# Side-chain changes in an antibody Fv against a polymer-forming cytoskeletal protein

The target is a polymer-forming cytoskeletal protein from a Pseudomonadota bacterium.

Target sequence: MIDRPCVIGSDVTIRGTLGGDEDLEVQGRIEGSVAISRHLVVAPSGALEAELDVANITINGSVRGNTRASGLAIIGAGAQVLGDIEAPRVVIEDGARFKGRIEMDFDLPANVEG

Starting Fv, numbered sequentially along each chain: VH: EVQLVQSGPELKKPGASVKVSCKASGYTFTNYDLNWVRQAPGQGLEWMGWIQVIRDKLTYADDFKGRFVFSLDTSVSTAYLQISSLKAEDTAVYYCERQSGHSNWGQGTLVTVSS VL: DIQVTQSPSSLSASVGDRVTITCITSTDKFSKLNWYQQKPGKVPKLLISGATRLRPGVPSRFSGSGSGTDFTLTISSLQPEDVATYYCLQYTLDVDTFGQGTKVEIK

Modelled complex:
């Protein structure tokens, strides 16, 4: 059985803190913060006004806020993203609109660096 | 270890041209965008535009469309600012700045335009 | 037209004082804000990005807050080395706009 993400539907607005250990797809709106230990997908209809702390992220919708990804951050062709991104790898697809500061030297926790 | 080293000061006459260089080292040049920022003597900071090095695209602030041209040479990890038809009001320090999570500025290049 | 207004334009305070600098933007449309410090004779330094994120190496006495059109840089206990001009920068997908600066001095 294919593992399915938790889906926040297009007519849902969440205000607050969303946390968990699940793949998450957001088609609706989140205002606040998201801390997911796995993959976050912002669907084309998704709109996040939030601080994000995830393992991997794919953004095909709108994000205003700062993103920390421990792995890969992809800004898709239809995305609008405003804010800072800390991730060891960032891919910006042709057609994406992004403004903010990227830091890709973020590959280890601070205490590991010493 | 990230360094942005700019070319030295320039003294020019009105009507001349100048090309300021910003050589980057200590990181993968094509992974970060660059800003150009101007500061006239005794004045505040002014954003001139940015080079989207990741996507090889240039954007100018409205006041800098025309005589100001950004360019890149990725083979030597260098960004350039060229100003043509220099005017006295172009006298300023010109900074390049890496658009990253760390504060990485060039040392600035003073361009003086005087008769 | 995006306008960014800092206040005050200058201030003088004693060592140990709490200092606040405000930045008011003309629009709340899809934008974020950074804070910069420029000490006399030095290049500018990014202090805070994304309105609230303190940059590496910046002392913890600096903090950024605010949302929408009202933003604040706070120095909880002013130190002699904090003498500088402070700039906010509002950015959108297309345009960055610096505030006019706030000069901070020690009495």
């Amino acid at each position: 059985m294919i593992d399915r993400p938790c889906v926040i539907g297009s007519d849902v607005t969440i205000r607050g803190t969303l946390g968990g250990d699940e793949d998450l797809e957001v088609q609706g709106r989140i205002e606040g913060s998201v801390a997911i230990s796995r993959h976050l997908v912002v669907a084309p209809s998704g709109a996040l006004e939030a601080e994000l702390d995830v393992a991997n992220i794919t953004i095909n919708g709108s994000v205003r806020g700062n993103t920390r990804a421990s792995g890969l951050a992809i800004i898709g062709a239809g995305a609008q993203v405003l804010g800072d991104i800390e991730a060891p790898r960032v891919v910006i697809e042709d057609g994406a609109r992004f403004k903010g500061r990227i830091e890709m030297d973020f590959d280890l926790p601070a205490n590991v660096e010493g | 270890e990230v360094q942005l080293v700019q070319s030295g000061p320039e003294l020019k006459k009105p009507g001349a041209s100048v090309k300021v260089s910003c050589k980057a080292s200590g990181y993968t040049f094509t992974n970060y965008d660059l800003n150009w920022v101007r500061q006239a003597p005794g004045q505040g900071l002014e954003w001139m535009g940015w080079i989207q090095v990741i996507r090889d695209k240039l954007t100018y602030a409205d006041d800098f469309k025309g005589r100001f041209v950004f360019s890149l040479d990725t083979s030597v990890s260098t960004a350039y600012l060229q100003i043509s038809s220099l005017k006295a009001e172009d006298t300023a320090v010109y900074y390049c700045e890496r658009q990253s999570g760390h504060s990485n500025w060039g040392q600035g290049t003073l361009v003086t335009v005087s008769s | 037209d995006i306008q960014v207004t800092q206040s005050p334009s200058s201030l003088s305070a004693s060592v140990g004082d709490r200092v606040t600098i405000t930045c008011i933007t003309s629009t709340d449309k899809f934008s974020k804000l950074n804070w910069y410090q420029q000490k006399p004779g030095k290049v500018p330094k990014l202090l805070i990005s994304g309105a609230t994120r303190l940059r590496p190496g910046v002392p913890s006495r600096f903090s950024g807050s605010g949302s929408g059109t009202d933003f604040t840089l706070t120095i909880s206990s002013l130190q002699p080395e904090d003498v500088a001009t402070y700039y906010c920068l509002q950015y959108t997908l297309d345009v960055d706009t610096f505030g006019q600066g706030t000069k901070v001095e020690i009495k």

All structures and outcomes are computed predictions, and none has been measured in the laboratory.

## 1. VL Ser31 and Lys32

Changing VL Ser31 to Asp and VL Lys32 to Ile brings a large predicted loss of affinity against the starting design, which remains the template. In CDR-L1, Asp31 gains a salt bridge and a backbone hydrogen bond to target Arg64. Ile32 keeps the lysine's packing against target Arg64 and Leu82 but no longer reaches Gly83. VH also loses contacts with target Arg101 and Met104, suggesting that the new charge pair cannot make up for a poorer overall fit.

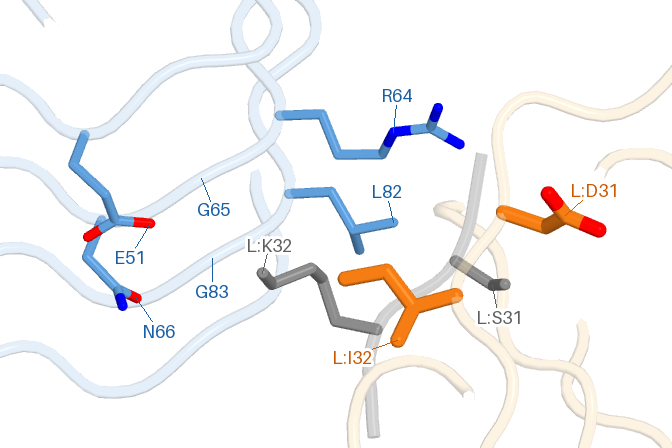
VL Ser31 to Asp and Lys32 to Ile, with old side chains in gray, new ones in orange, and target residues including Arg64, Leu82 and Gly83 in blue. These views use one predicted model apiece and draw its polar contacts as dashes; the text goes by what most predictions agree on, which may be fewer bonds.

## 2. VH Tyr32

For the VH Tyr32 to Asp variant, predicted binding deteriorates. The CDR-H1 tyrosine lies against target Ile102 and hydrogen-bonds to Glu103 and the Met104 backbone, whereas aspartate finds no lasting partner. It is probably too short, and its charge is ill suited to this acidic stretch of the target. Tyrosine stays.

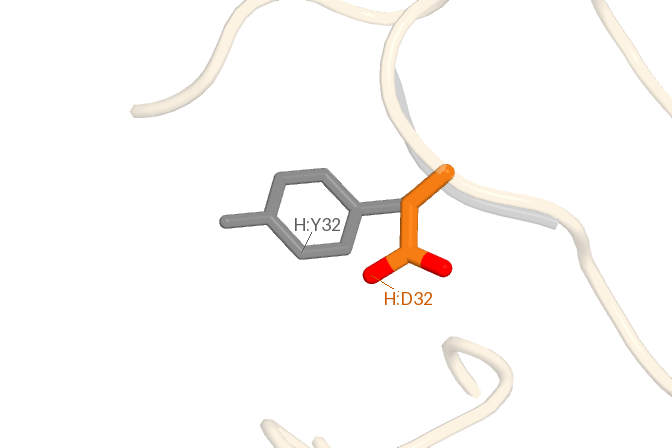
VH Tyr32 to Asp, with the old binder laid onto the new pose and no target residue close enough to draw.

## 3. VH Asn31 and Gly101

The variant with VH Asn31 to Lys and VH Gly101 to Leu comes out ahead in predicted affinity and becomes the template. Lys31 still touches target Met104 and adds a salt bridge to Asp107. In CDR-H3, Leu101 trades glycine's backbone hydrogen bonds for packing against target Asp84, Glu86, Arg101 and Glu103. Even charged side chains have hydrocarbon stems that leucine can cover, which may help offset the loss of VL salt bridges to target Asp84 and Glu86. Either change could account for the gain.

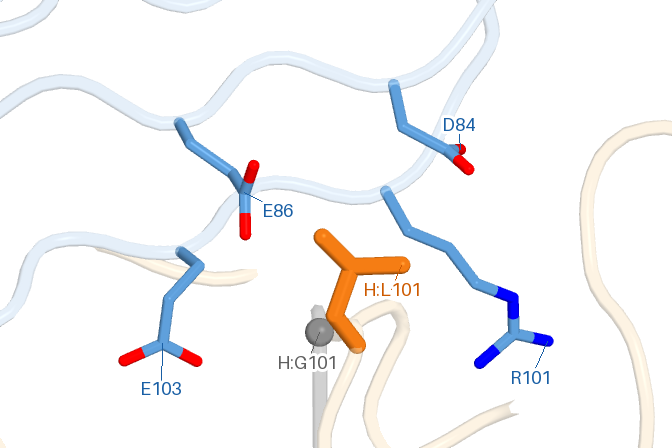
VH Gly101 to Leu beside target Asp84, Glu86, Arg101 and Glu103.

## 4. VH Leu101 and Ser103, VL Lys32 and Arg55

Upon changing VH Leu101 to Gly, VH Ser103 to Ala, VL Lys32 to Leu and VL Arg55 to Gln, the complex is predicted to form about as readily. The packing of VH Leu101 disappears and VL Leu32 misses target Gly83, while the other two positions contribute little contact before or after. Compensation may come from VH His102, which gains a backbone hydrogen bond to target Glu103, and VL Arg53, which pairs again with target Asp84. The template is retained.

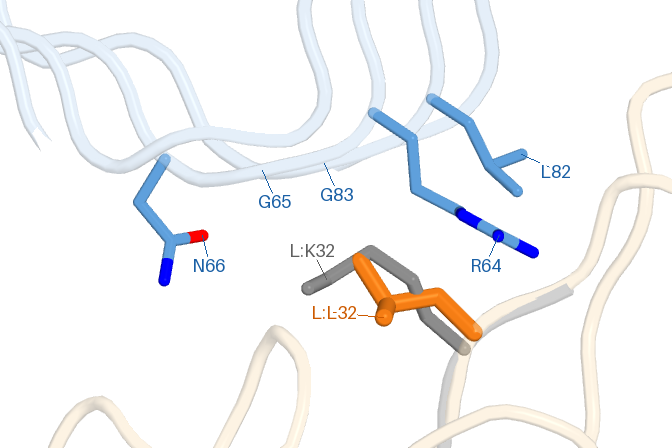
VL Lys32 to Leu near target Arg64, Leu82 and Gly83.

## 5. VH Gln99

With VH Gln99 changed to Met, the modelled complex seems more tightly bound, and the change is carried forward. This CDR-H3 residue gives up its hydrogen bond to the target Gly100 backbone but stays against Arg101. Other contacts rearrange: VH Ile54, for example, meets target Ile102, while VH His102 loses its hydrogen bond to target Glu103. A flexible nonpolar side chain may let the VH loops settle more favorably.

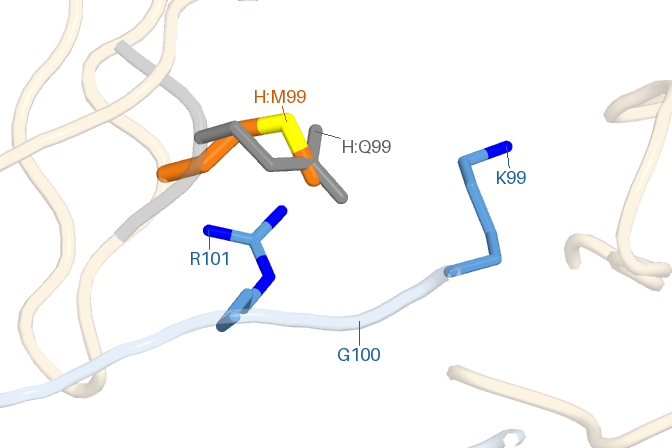
VH Gln99 to Met beside target Lys99, Gly100 and Arg101.

## 6. VH Met99 and Leu101, VL Phe30 and Leu93

Changing VH Met99 to Lys, VH Leu101 to Ile, VL Phe30 to His and VL Leu93 to Gly gives a large predicted drop in affinity, so the template stands. The variant cannot be placed reliably on the target, leaving no new contacts to interpret. All four original residues provide nonpolar packing. Plausibly, lysine is repelled by target Arg101 and glycine leaves target Gln80, Arg97 and Phe98 uncovered.

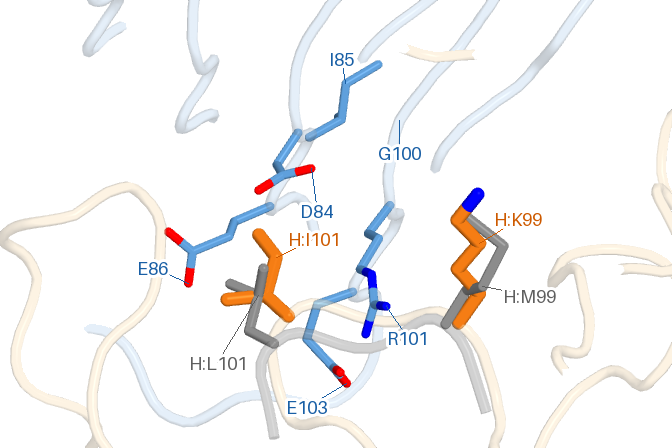
VH Met99 to Lys and Leu101 to Ile, with target Asp84, Glu86, Arg101 and Glu103.

## 7. VL Phe30, Lys32, Ser49 and Tyr91

For the variant combining VL Phe30 to Asp, Lys32 to Trp, Ser49 to Thr and Tyr91 to Glu, predicted binding improves, and all four changes enter the template. Trp32 keeps the lysine's contacts with target Arg64, Leu82 and Gly83, extends over Gly65, Asn66 and Asp84, and hydrogen-bonds to Asp84. In the VL framework, Thr49 also bonds to that aspartate, which the template's serine only grazes.

Glycines leave flat, open patches on a strand, so a broad indole ring is a plausible source of the gain, though it is not tested alone. The improvement comes even as VL Asp30 abandons most of the phenylalanine's packing and VL Glu91 places a negative charge near target Asp84.

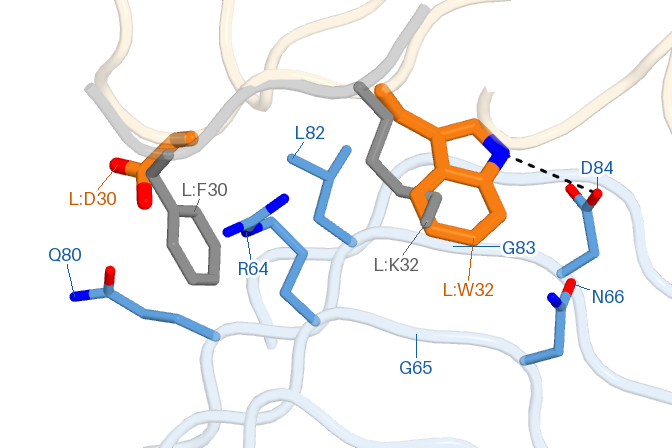
VL Lys32 to Trp and Phe30 to Asp, with target Arg64, Gly65, Asn66, Leu82, Gly83 and Asp84.

## 8. VL Asp30

The predicted affinity of the VL Asp30 to Ser variant comes out about even with the template, which is kept. Both residues merely brush target Leu82, so the negative charge appears to matter little here.

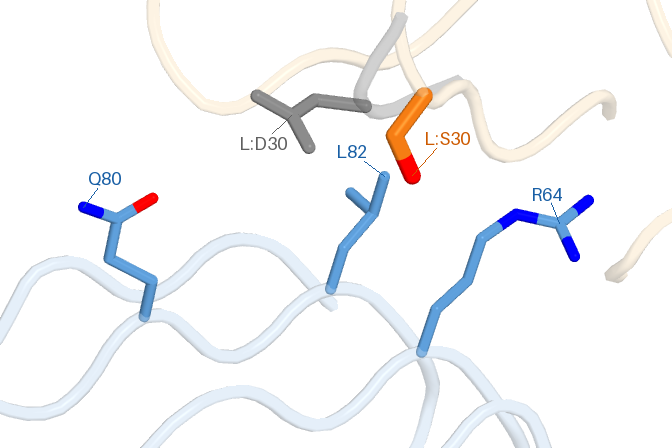
VL Asp30 to Ser near target Arg64, Gln80 and Leu82.

## 9. VL Glu91

Upon changing VL Glu91 to Gln, the complex is expected to form about as readily. The amide preserves this CDR-L3 residue's packing against target Lys99 and removes the like charge near target Asp84. That apparent repulsion thus seems to cost little overall, and glutamate stays.

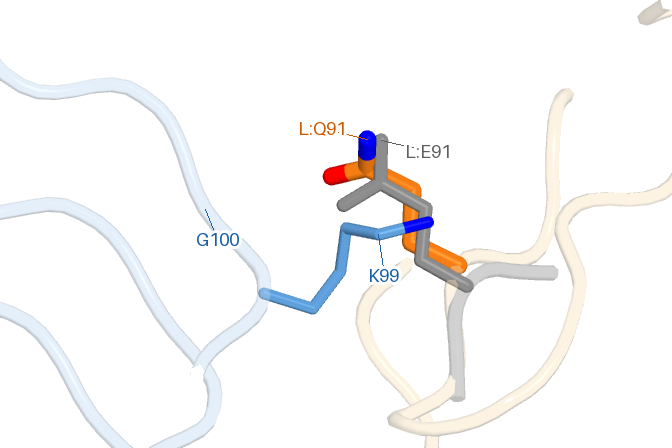
VL Glu91 to Gln beside target Lys99 and Gly100.

## 10. VH Ser100

With VH Ser100 changed to Thr, the modelled complex seems just as tightly bound. Both residues hydrogen-bond to target Arg101 through their backbone, which probably explains why an extra methyl group makes no clear difference. The template keeps serine.

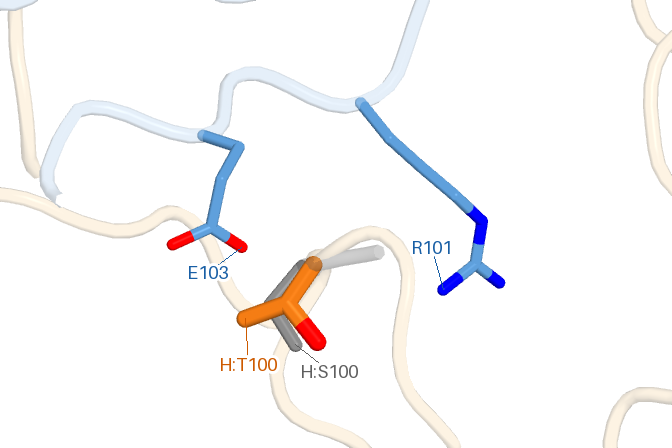
VH Ser100 to Thr near target Arg101 and Glu103.

## 11. VH Tyr32 and Ser100, VL Glu91 and Asp96

Changing VH Tyr32 to Trp, VH Ser100 to Gly, VL Glu91 to Asn and VL Asp96 to Leu brings a large predicted loss of affinity, and the set is discarded. No dependable pose emerges, so any explanation is tentative. Leucine cannot replace the salt bridge from VL Asp96 to target Lys99, tryptophan may not fit where tyrosine bonds to target Glu103 and Asp105, and glycine may loosen CDR-H3.

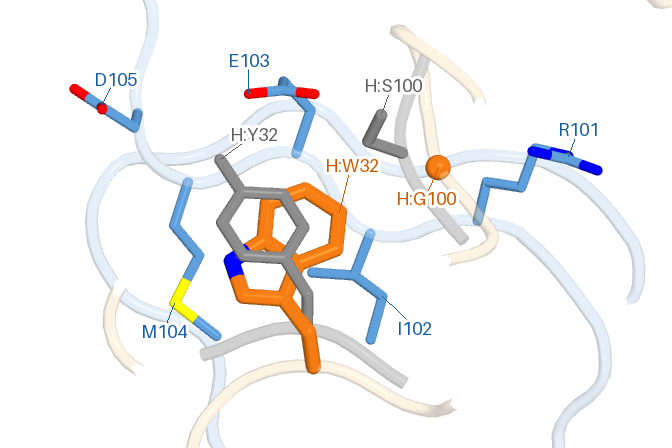
VH Tyr32 to Trp and Ser100 to Gly, laid onto the template's pose beside target Arg101 through Asp105.

## 12. VL Leu93 and Asp94

For the variant with VL Leu93 to Phe and VL Asp94 to Gln, predicted binding is essentially unchanged. In CDR-L3, phenylalanine adds target Val81 and Leu82 to the leucine's contacts with Gln80, Arg97 and Phe98, while glutamine forfeits the salt bridge to target Arg97. The effects may cancel, or both may be small. Neither change is adopted.

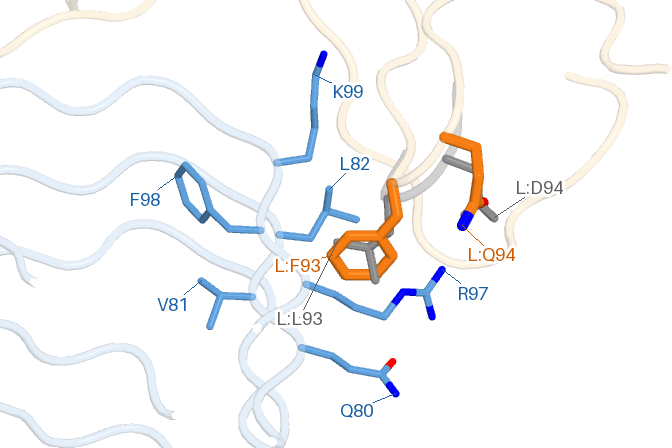
VL Leu93 to Phe and Asp94 to Gln, with target Gln80, Val81, Leu82, Arg97 and Phe98.

## 13. VH Leu101

The VH Leu101 to Phe variant comes out level with the template in predicted affinity. The ring retains the leucine's packing and backbone hydrogen bond and also reaches target Ile85. The site appears to accept more bulk without rewarding it, and leucine stays.

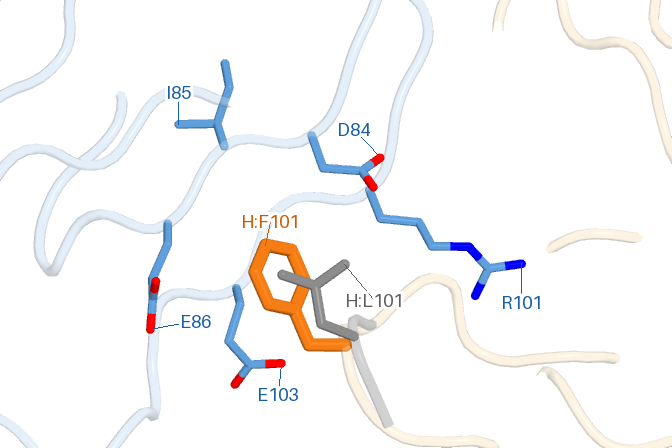
VH Leu101 to Phe beside target Asp84, Ile85, Glu86, Arg101 and Glu103.

## 14. VL Asp30

Upon changing VL Asp30 to Asn, the complex is predicted to form as readily as before, and the template is unaltered. Like aspartate and serine, asparagine only skims target Leu82, suggesting that small polar residues are interchangeable here.

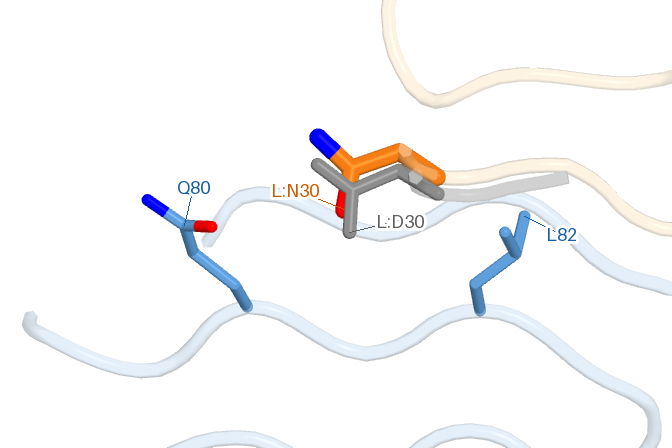
VL Asp30 to Asn near target Gln80 and Leu82.

## 15. VH Lys31, Ser100 and Leu101, VL Asp30

With VH Lys31 changed to Val, VH Ser100 to Asp, VH Leu101 to His and VL Asp30 to Trp, the modelled complex seems more loosely bound, so the template holds. VH Val31 and Asp100 keep their predecessors' contacts. VH His101 stops packing against target Asp84 but bonds to the backbone of target Ile85 and Arg101. VL Trp30 spreads across target Val63, Arg64 and Gln80 through Leu82, and bonds to Glu49.

These richer local contacts do not explain the decline. It may instead reflect the packing that VH Trp50 and Ile54 lose against target Phe98, Ile102 and Met104.

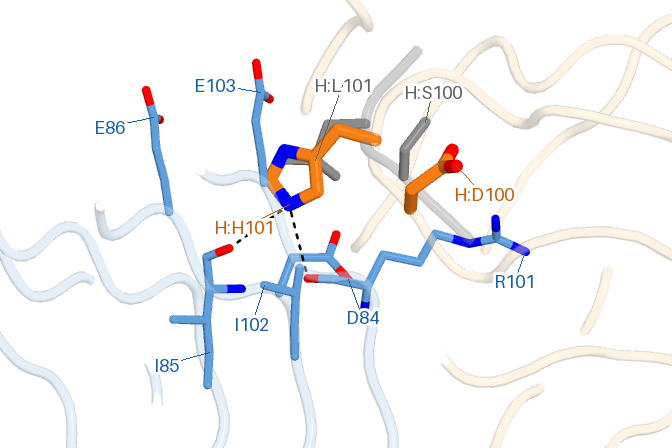
VH Leu101 to His and Ser100 to Asp, with target Asp84, Ile85, Glu86, Arg101 and Glu103.

## 16. VH Tyr32 and VL Leu93

Changing VH Tyr32 to Phe and VL Leu93 to Met gives a predicted loss of affinity, and neither is kept. Lacking the hydroxyl, VH Phe32 loses the hydrogen bonds to target Glu103 and the Asp105 backbone and scarcely reaches Ile102. VL Met93 keeps the leucine's partners and adds target Leu82 and Lys99. The missing hydroxyl is the likelier cause, in line with trial 2, although methionine cannot be excluded.

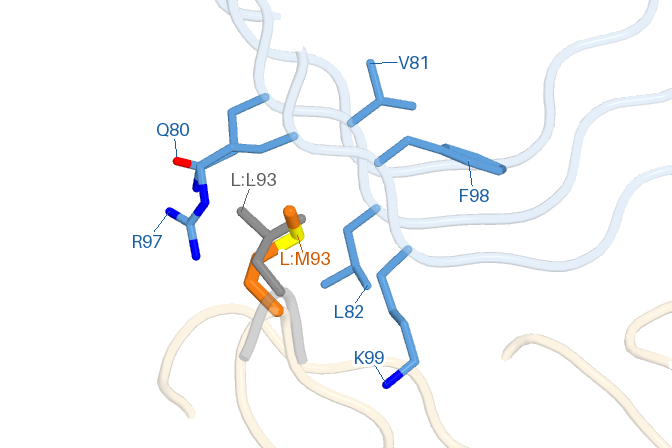
VL Leu93 to Met beside target Gln80, Leu82, Arg97, Phe98 and Lys99.

## The resulting design and what the predictions favor

The best design is the template established in trial 7, predicted to bind far better than the start. It carries VH Lys31, Met99 and Leu101 with VL Asp30, Trp32, Thr49 and Glu91.

Final sequence: VH: EVQLVQSGPELKKPGASVKVSCKASGYTFTKYDLNWVRQAPGQGLEWMGWIQVIRDKLTYADDFKGRFVFSLDTSVSTAYLQISSLKAEDTAVYYCERMSLHSNWGQGTLVTVSS VL: DIQVTQSPSSLSASVGDRVTITCITSTDKDSWLNWYQQKPGKVPKLLITGATRLRPGVPSRFSGSGSGTDFTLTISSLQPEDVATYYCLQETLDVDTFGQGTKVEIK

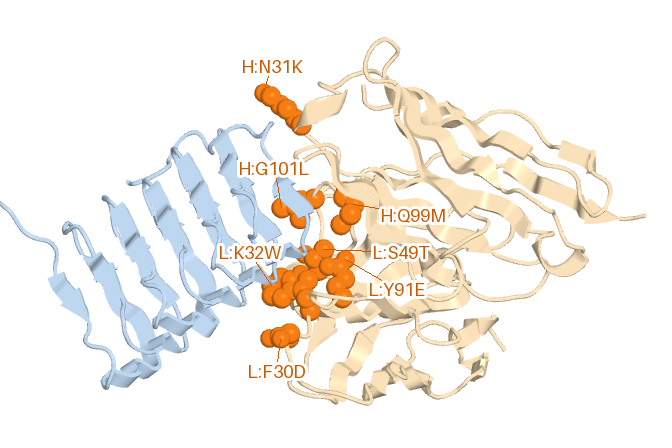
The final complex, with the target in pale blue, the binder in pale orange and side chains that differ from the start as orange spheres.

The predictions favor nonpolar packing across the target's strands, supported by well-placed polar groups. In VH, methionine is preferred to glutamine at position 99, against target Arg101, and leucine and phenylalanine serve equally at position 101. VH position 32 favors tyrosine, bonded to target Glu103 and Asp105, and every variant replacing it fares worse. In VL, the favored combination lays Trp32 over target Gly65 and Gly83 and bonds Thr49 to target Asp84, with a sizeable nonpolar residue at VL position 93. Salt bridges from VH Glu97 to target Arg101 and from VL Asp96 to target Lys99 are present in both the starting and final designs, though neither is tested alone.

There is latitude for small polar residues at VL 30, glutamate or glutamine at VL 91, and serine or threonine at VH 100. The predictions argue against removing the VH Tyr32 hydroxyl, replacing several packing residues at once with smaller or charged ones without compensation, and accepting a new salt bridge or a larger ring at the expense of contacts elsewhere in the interface.